# Nanobody design against MarA

The target is the multiple antibiotic resistance protein MarA: MTRDERIVYELPMWIEENINSPLKIQEVALRAGYSKWHIQRMFARVMSITLAEYIRNRKLNLAAESLIYSSNSIIEISLDYGFTSQQAFTRAFVKYYQVPPAVYRRVNKRFNN

The starting binder is a nanobody, numbered sequentially along its chain: QVQLVESGGGLVQAGGSLRLSCTASGYPIIVLDMAWYRQAPGKERELVAAITVNERTRYADSVKGRFTISRDNTKNTVSLQMDSLKPEDTAVYYCNADNVVLPVSRGQNFWGQGTQVTVSS

None of these binders has been made or assayed, so every structure and every effect on binding is a prediction.

1. Asn99Leu, Val100Ile and Val104Arg, all in the binder's CDR3, together give a poorer predicted binder than the starting design. Position 99 has no stable contact either way. Ile100 keeps the backbone hydrogen bond to MarA's Tyr96 and adds packing against its Asn61. Arg104, however, loses both the valine's backbone bond to the target's Tyr96 and its packing on Tyr97. That loss may matter, but the three effects cannot be separated. The starting design remains the reference, the best design so far, on which each variant is built.

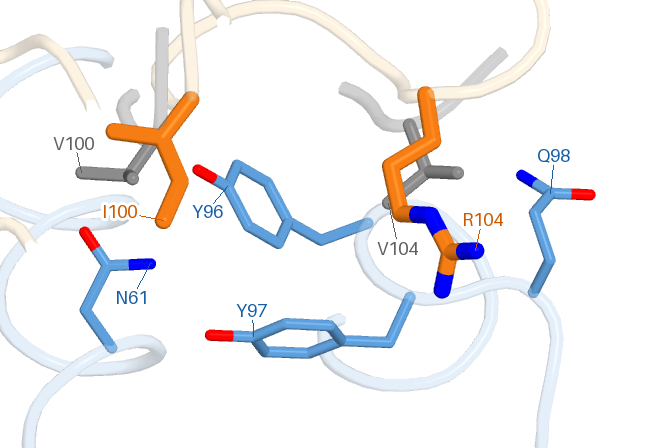
Val100Ile and Val104Arg near MarA's Asn61, Tyr96, Tyr97 and Gln98, with old side chains in gray, new ones in orange and target residues in blue. In every panel, a dashed line is a polar contact in that particular model; some don't hold up in repeat predictions, and the text doesn't count them.

2. With Asn54Asp and Arg56Tyr in CDR2 and Arg106Ile in CDR3, the nanobody is predicted to bind much more weakly. In the reference, Asn54 hydrogen-bonds to MarA's Arg58 and Glu65, Arg56 forms a salt bridge with that glutamate, and Arg106 only grazes the target's Ser48. The variant cannot be placed reliably, so its contacts are unknown. Removing a positive charge and adding a negative one beside the glutamate is a plausible cause.

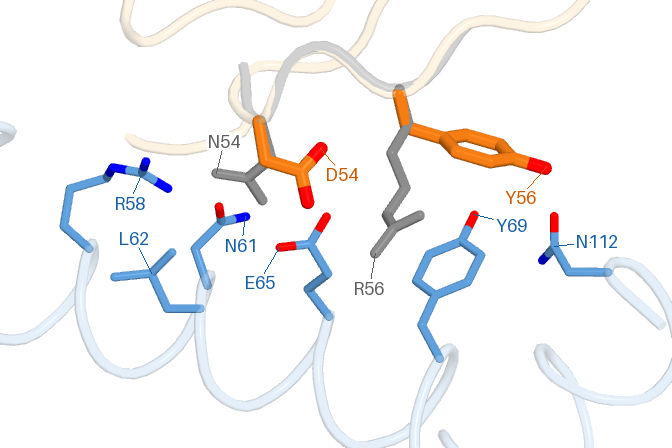
Asn54Asp and Arg56Tyr, laid onto the earlier design's pose, near MarA's Arg58, Glu65 and Tyr69.

3. Leu102Phe, in CDR3, is predicted to bind more tightly. The leucine packs against MarA's Ile49 and makes a backbone hydrogen bond to its Tyr96. Phenylalanine preserves both and also reaches the target's Ser48. The broad ring probably covers this loop more fully, outweighing a lost contact between the binder's Pro28 and MarA's Tyr9. This variant becomes the reference.

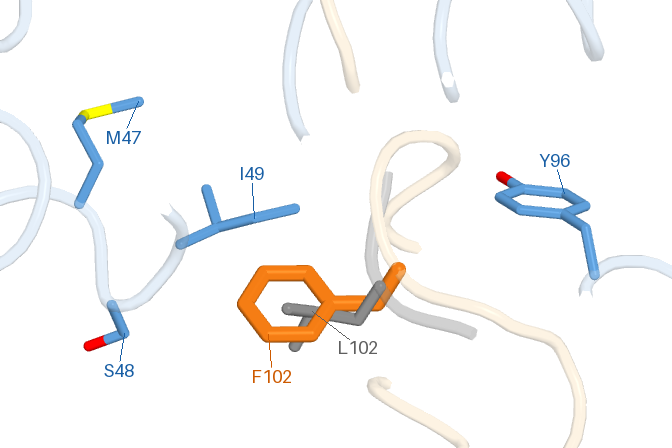
Leu102Phe with MarA's Met47, Ser48, Ile49 and Tyr96.

4. Arg56Ile, in CDR2, makes a far poorer predicted binder. Isoleucine still lies against MarA's Glu65 and Tyr69, but it cannot form the salt bridge with the glutamate. The binder's Pro28 also loses contact with the target's Pro12. Since the local packing survives, the charge pair appears to be the arginine's main contribution.

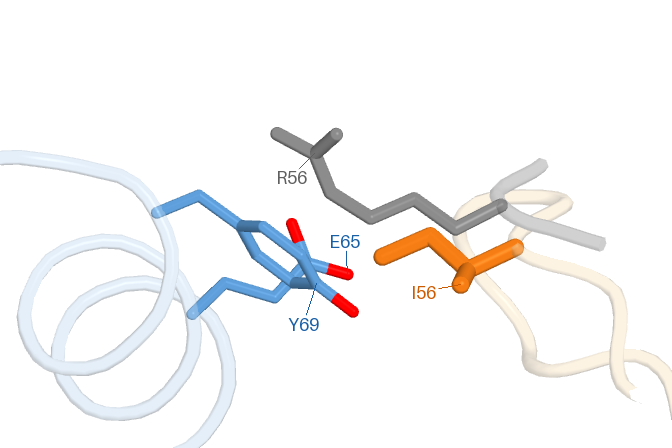
Arg56Ile beside MarA's Glu65 and Tyr69.

5. The CDR2 variant Val53Asn is predicted to bind far more weakly. Valine only brushes MarA's Arg58 and Asn61, and asparagine brushes the arginine alone. Nearby, the binder's Val100 exchanges its packing on the target's Asn61 for a backbone hydrogen bond. Such small shifts do not explain so large an effect, though the valine may help to shape its loop.

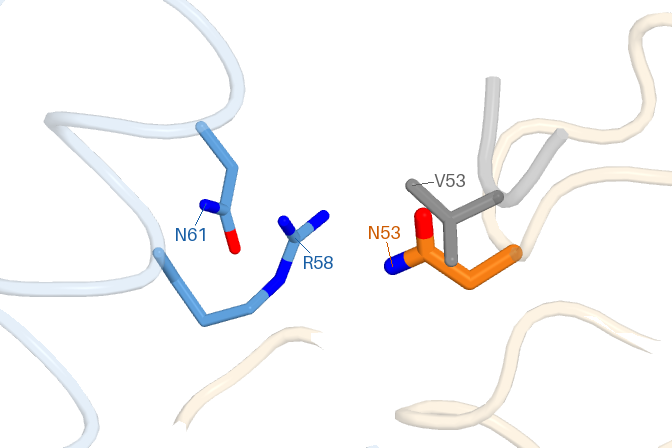
Val53Asn near MarA's Arg58 and Asn61.

6. Gly26Asp, in CDR1, is also a much poorer predicted binder. Both residues make the same backbone hydrogen bond to MarA's Tyr9, so the contacts offer no explanation. Glycine can adopt backbone angles that are costly for other residues, and the loop may depend on that freedom.

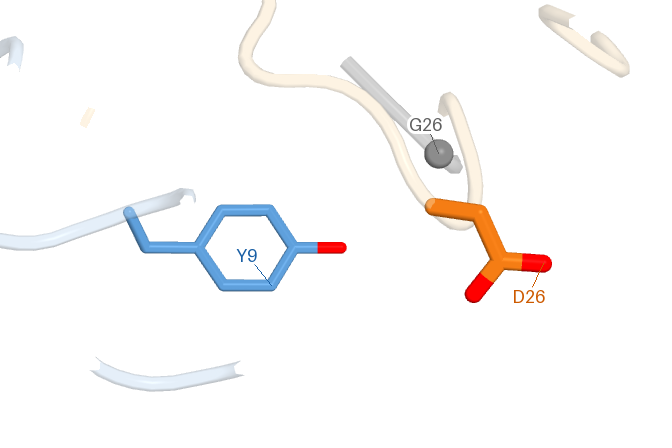
Gly26Asp next to MarA's Tyr9.

7. When CDR3 carries Val100Trp, the nanobody is predicted to bind much more weakly. The valine fits against MarA's Asn61 while its backbone bonds to the target's Tyr96. With tryptophan, no dependable arrangement of the complex emerges. The double ring is probably too bulky for a place that holds a small branched side chain.

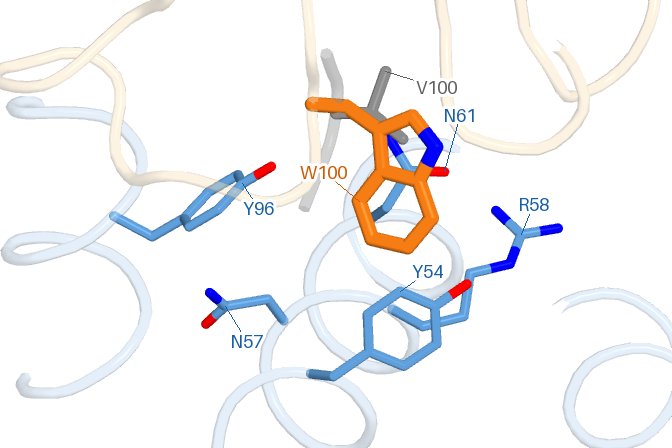
Val100Trp among MarA's Tyr54, Asn57, Arg58, Asn61 and Tyr96.

8. Tyr27Trp, in CDR1, yields a far poorer predicted binder. Tyrosine meets MarA's Met47 in two ways, packing against it and hydrogen-bonding to its backbone. The tryptophan variant's position on the target is uncertain, so no new contacts can be described. A larger ring with no hydroxyl may be unable to reproduce the tyrosine's fit.

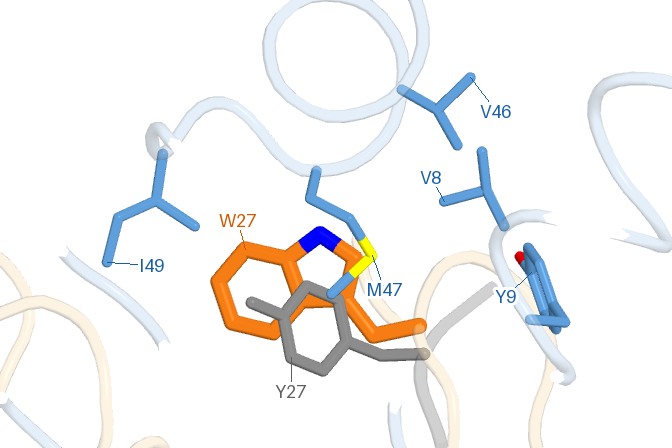
Tyr27Trp near MarA's Val8, Tyr9, Met47 and Ile49.

9. With Gln108Arg in CDR3, the nanobody is predicted to bind more tightly. Glutamine makes no lasting contact, whereas arginine hydrogen-bonds to MarA's Tyr96. The binder's Val104 also gains packing against the target's Gln98. Arginine's greater length and its several hydrogen-bond donors probably let it bridge a gap that glutamine cannot. The replacement is carried into the new reference.

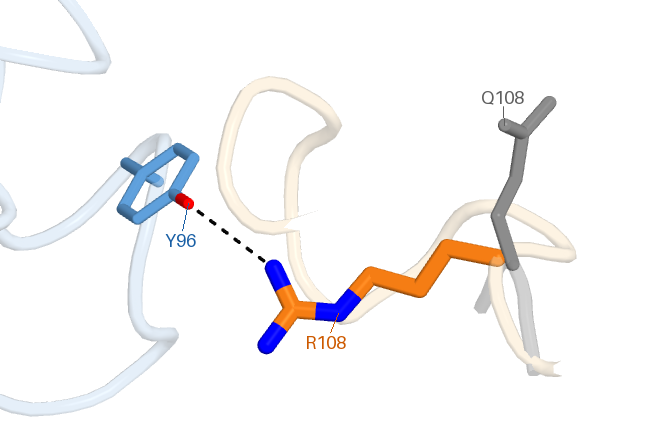
Gln108Arg and MarA's Tyr96.

10. Ile29Leu in CDR1, combined with Asp98Glu and Val104Arg in CDR3, gives a better predicted binder. Binder positions 29 and 98 have no persistent target contact before or after. Arg104 gives up the valine's backbone bond to MarA's Tyr96 and its packing on the target's Gln98, and instead lies against both Tyr96 and Tyr97. The binder's Val101 trades packing on MarA's Ile49 for Asn57, and its Pro103 eases away from Tyr96.

Arginine's long, flat-ended side chain is well suited to aromatic rings, but this variant alone cannot assign the gain to it. The same replacement made no stable contact in variant 1, so its surroundings seem to matter. All three replacements enter the reference.

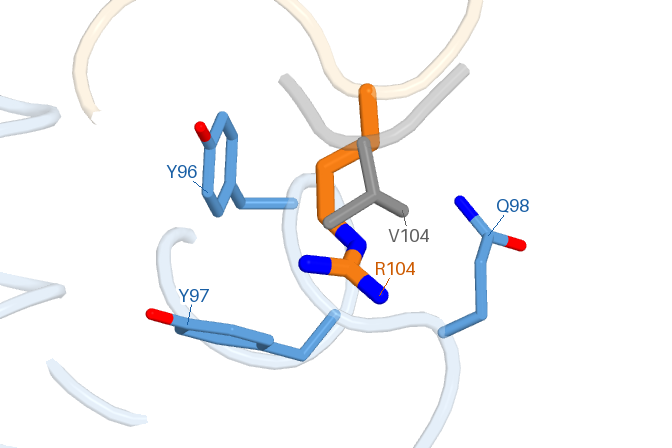
Val104Arg with MarA's Tyr96, Tyr97 and Gln98.

11. Val101Ser, in CDR3, is predicted to bind far more weakly. Valine nestles against MarA's Tyr54, Asn57 and Arg58. Serine retains the backbone bond to the target's Asn57 but packs only on its Tyr54. The binder's Val100 also loses its backbone bond to MarA's Asn61, and CDR1 contacts rearrange. A smaller, polar side chain probably leaves this site underfilled.

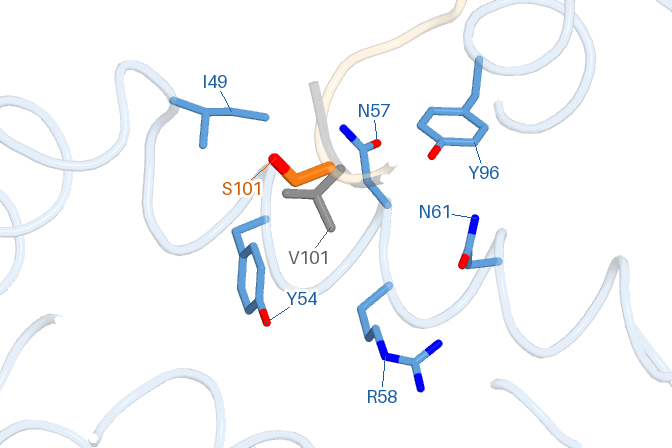
Val101Ser among MarA's Ile49, Tyr54, Asn57 and Arg58.

12. Arg104Gln, in CDR3, is a poorer predicted binder. Glutamine restores the backbone-to-backbone bond with MarA's Tyr96, but of the two tyrosines it packs only on Tyr97. Neighboring contacts shift, and the binder's Val100 loses its bond to the target's Asn61. This single replacement suggests that arginine itself contributes, perhaps by covering both rings.

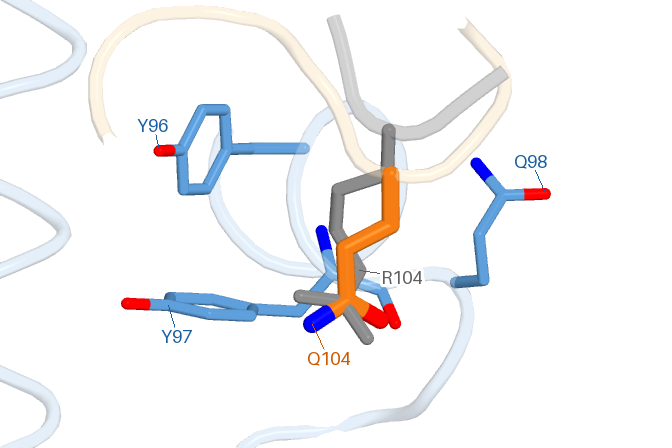
Arg104Gln beside MarA's Tyr96, Tyr97 and Gln98.

13. The variant Arg104Gly is predicted to bind much more weakly. Glycine has no side chain to lay against MarA's Tyr96 and Tyr97, and it holds no stable contact with the target. The binder's Phe102 loses its backbone bond to Tyr96 as well. Lost packing and a more flexible CDR3 may both contribute.

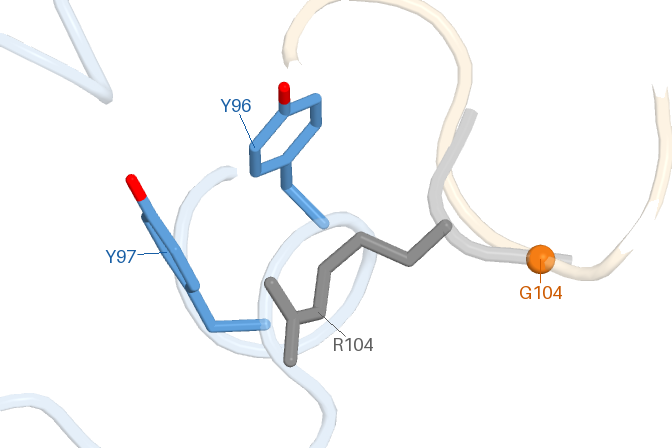
Arg104Gly near MarA's Tyr96 and Tyr97.

14. Arg104Ser gives a poorer predicted binder. Serine forms hydrogen bonds with the backbone of MarA's Tyr96 and Tyr97 but lacks arginine's packing on them. Elsewhere, the binder's Arg108 loses its bond to the target's Tyr96, and Val100 its bond to Asn61. The new bonds may explain why serine costs less than glycine, yet they do not appear to make up for what is lost.

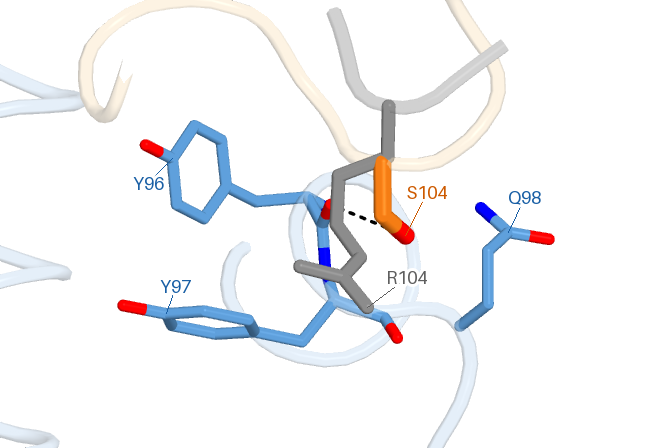
Arg104Ser with MarA's Tyr96, Tyr97 and Gln98.

15. In CDR1, Tyr27Met is predicted to bind more weakly. Methionine still packs against MarA's Met47, but it has no hydroxyl to bond with that residue's backbone. A flexible nonpolar chain thus seems to do only part of the tyrosine's job.

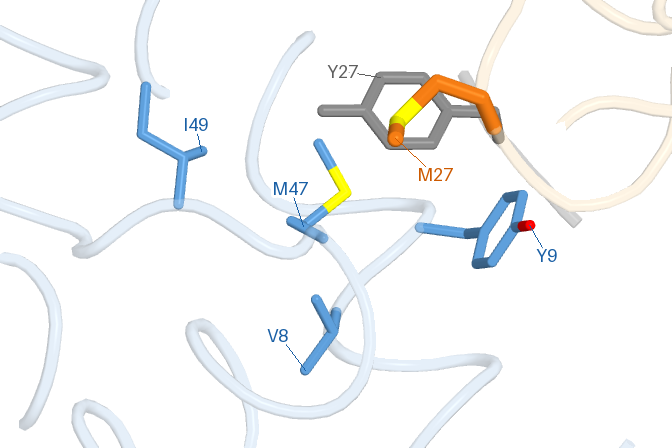
Tyr27Met near MarA's Val8, Tyr9, Met47 and Ile49.

16. Tyr27Phe in CDR1, with Pro103Ala and Arg104Tyr in CDR3, makes a much poorer predicted binder. Phe27 keeps the packing on MarA's Met47 and gains a backbone bond to its Tyr9, but loses the hydroxyl's bond. Ala103 rests on the target's Tyr96, which the proline only skims. Tyr104 bonds to that residue backbone to backbone but packs only on Tyr97. The missing hydroxyl, a looser loop and the loss of arginine are all candidates, and none can be singled out.

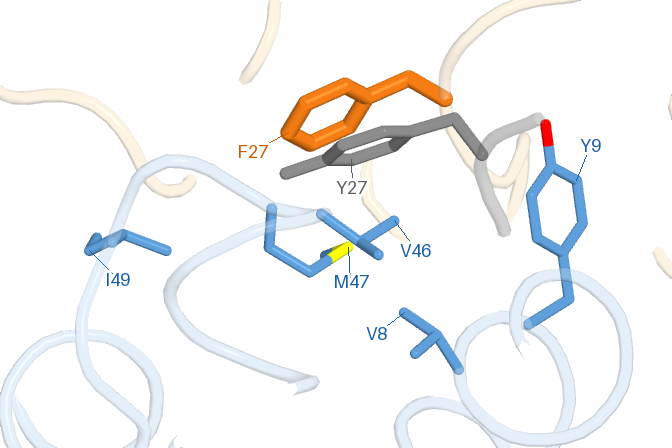
Tyr27Phe near MarA's Val8, Tyr9, Met47 and Ile49.

17. With Tyr27Leu, the nanobody is predicted to bind far more weakly. Leucine keeps neither the hydrogen bond nor the packing with MarA's Met47. Other contacts go too, including those of the binder's Pro28 with the target's Pro12 and the hydrogen bond from its Asn54 to the target's Glu65. Leucine probably lacks the reach that lets methionine stay in touch.

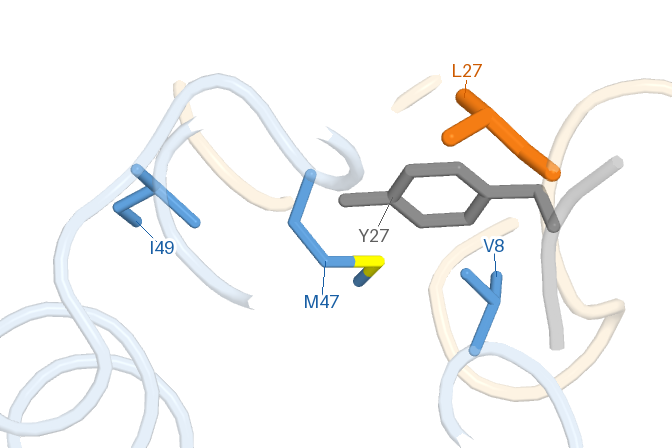
Tyr27Leu near MarA's Val8, Met47 and Ile49.

18. Tyr27Val is likewise a far poorer predicted binder. Valine makes a backbone bond to MarA's Tyr9 but loses contact with its Met47. The binder's Pro28 shifts from the target's Val8 and Pro12 onto Tyr9. As with leucine, a short side chain seems unable to hold CDR1 in its reference position.

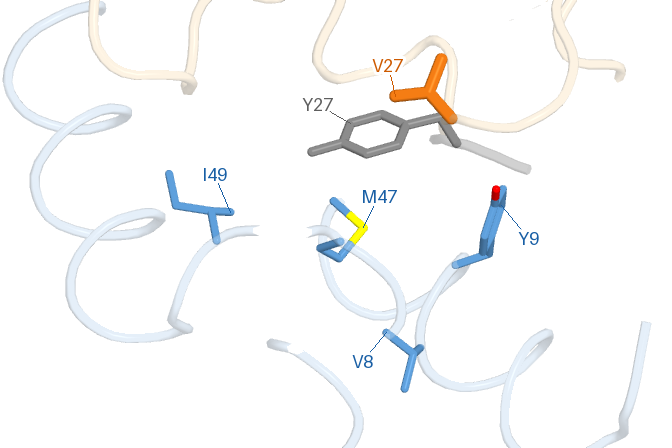
Tyr27Val near MarA's Val8, Tyr9, Met47 and Ile49.

19. Arg56Gly, in CDR2, is predicted to bind much more weakly. It removes both the salt bridge to MarA's Glu65 and the packing on its Tyr69, and the binder's Val101 slips off the target's Asn57. Together with the isoleucine variant, this points to a need for positive charge here.

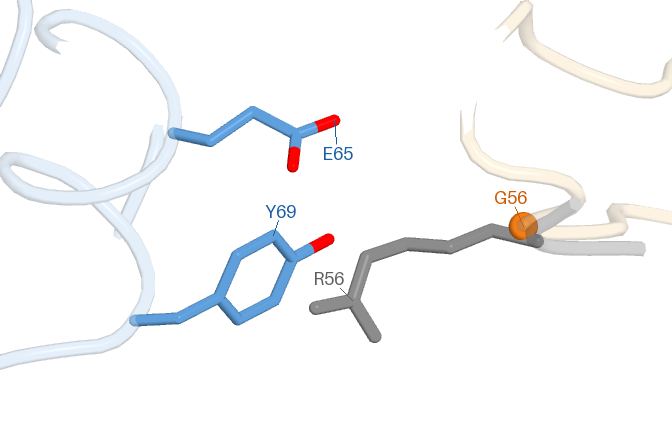
Arg56Gly near MarA's Glu65 and Tyr69.

The best design overall is variant 10, which carries Ile29Leu, Asp98Glu, Leu102Phe, Val104Arg and Gln108Arg. It is predicted to bind much more tightly than the starting nanobody, and its interface is modelled with confidence.

Its sequence is: QVQLVESGGGLVQAGGSLRLSCTASGYPLIVLDMAWYRQAPGKERELVAAITVNERTRYADSVKGRFTISRDNTKNTVSLQMDSLKPEDTAVYYCNAENVVFPRSRGRNFWGQGTQVTVSS

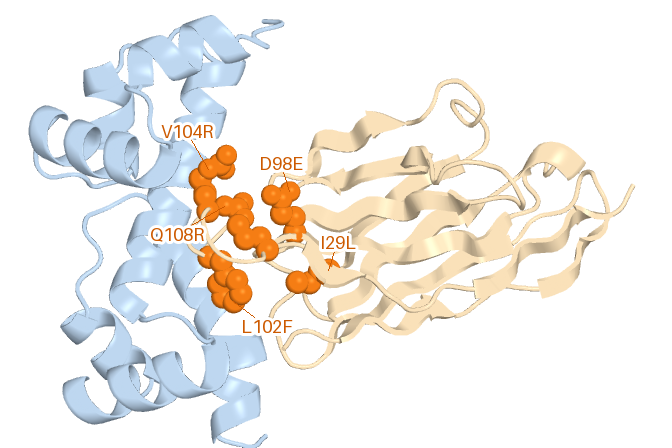
The whole final complex, with MarA in pale blue, the binder in pale orange and the side chains that differ from the start as orange spheres.

The predictions favor a binder that engages MarA with all three loops. In CDR1, they favor glycine at 26 and tyrosine at 27, whose ring and hydroxyl both meet the target's Met47. The binder's Pro28 and Ile30 add nonpolar packing around MarA's Pro12. In CDR2, they favor valine at 53 and a positively charged arginine at 56, paired with the target's Glu65. The binder's Asn54 hydrogen-bonds alongside, though it was never varied alone.

In CDR3, the predictions favor compact nonpolar side chains at 100 and 101, against MarA's Tyr54, Asn57, Arg58 and Asn61, and an aromatic ring at 102 over its Ser48 and Ile49. Arginine is preferred at 108, where it bonds to the target's Tyr96, and, in this final setting, at 104, where it spans Tyr96 and Tyr97.

They disfavor aspartate at binder position 26, every tested alternative to tyrosine at 27, small polar residues at 53 and 101, loss of the charge at 56, tryptophan at 100, and shortening the arginine at 104, above all to glycine.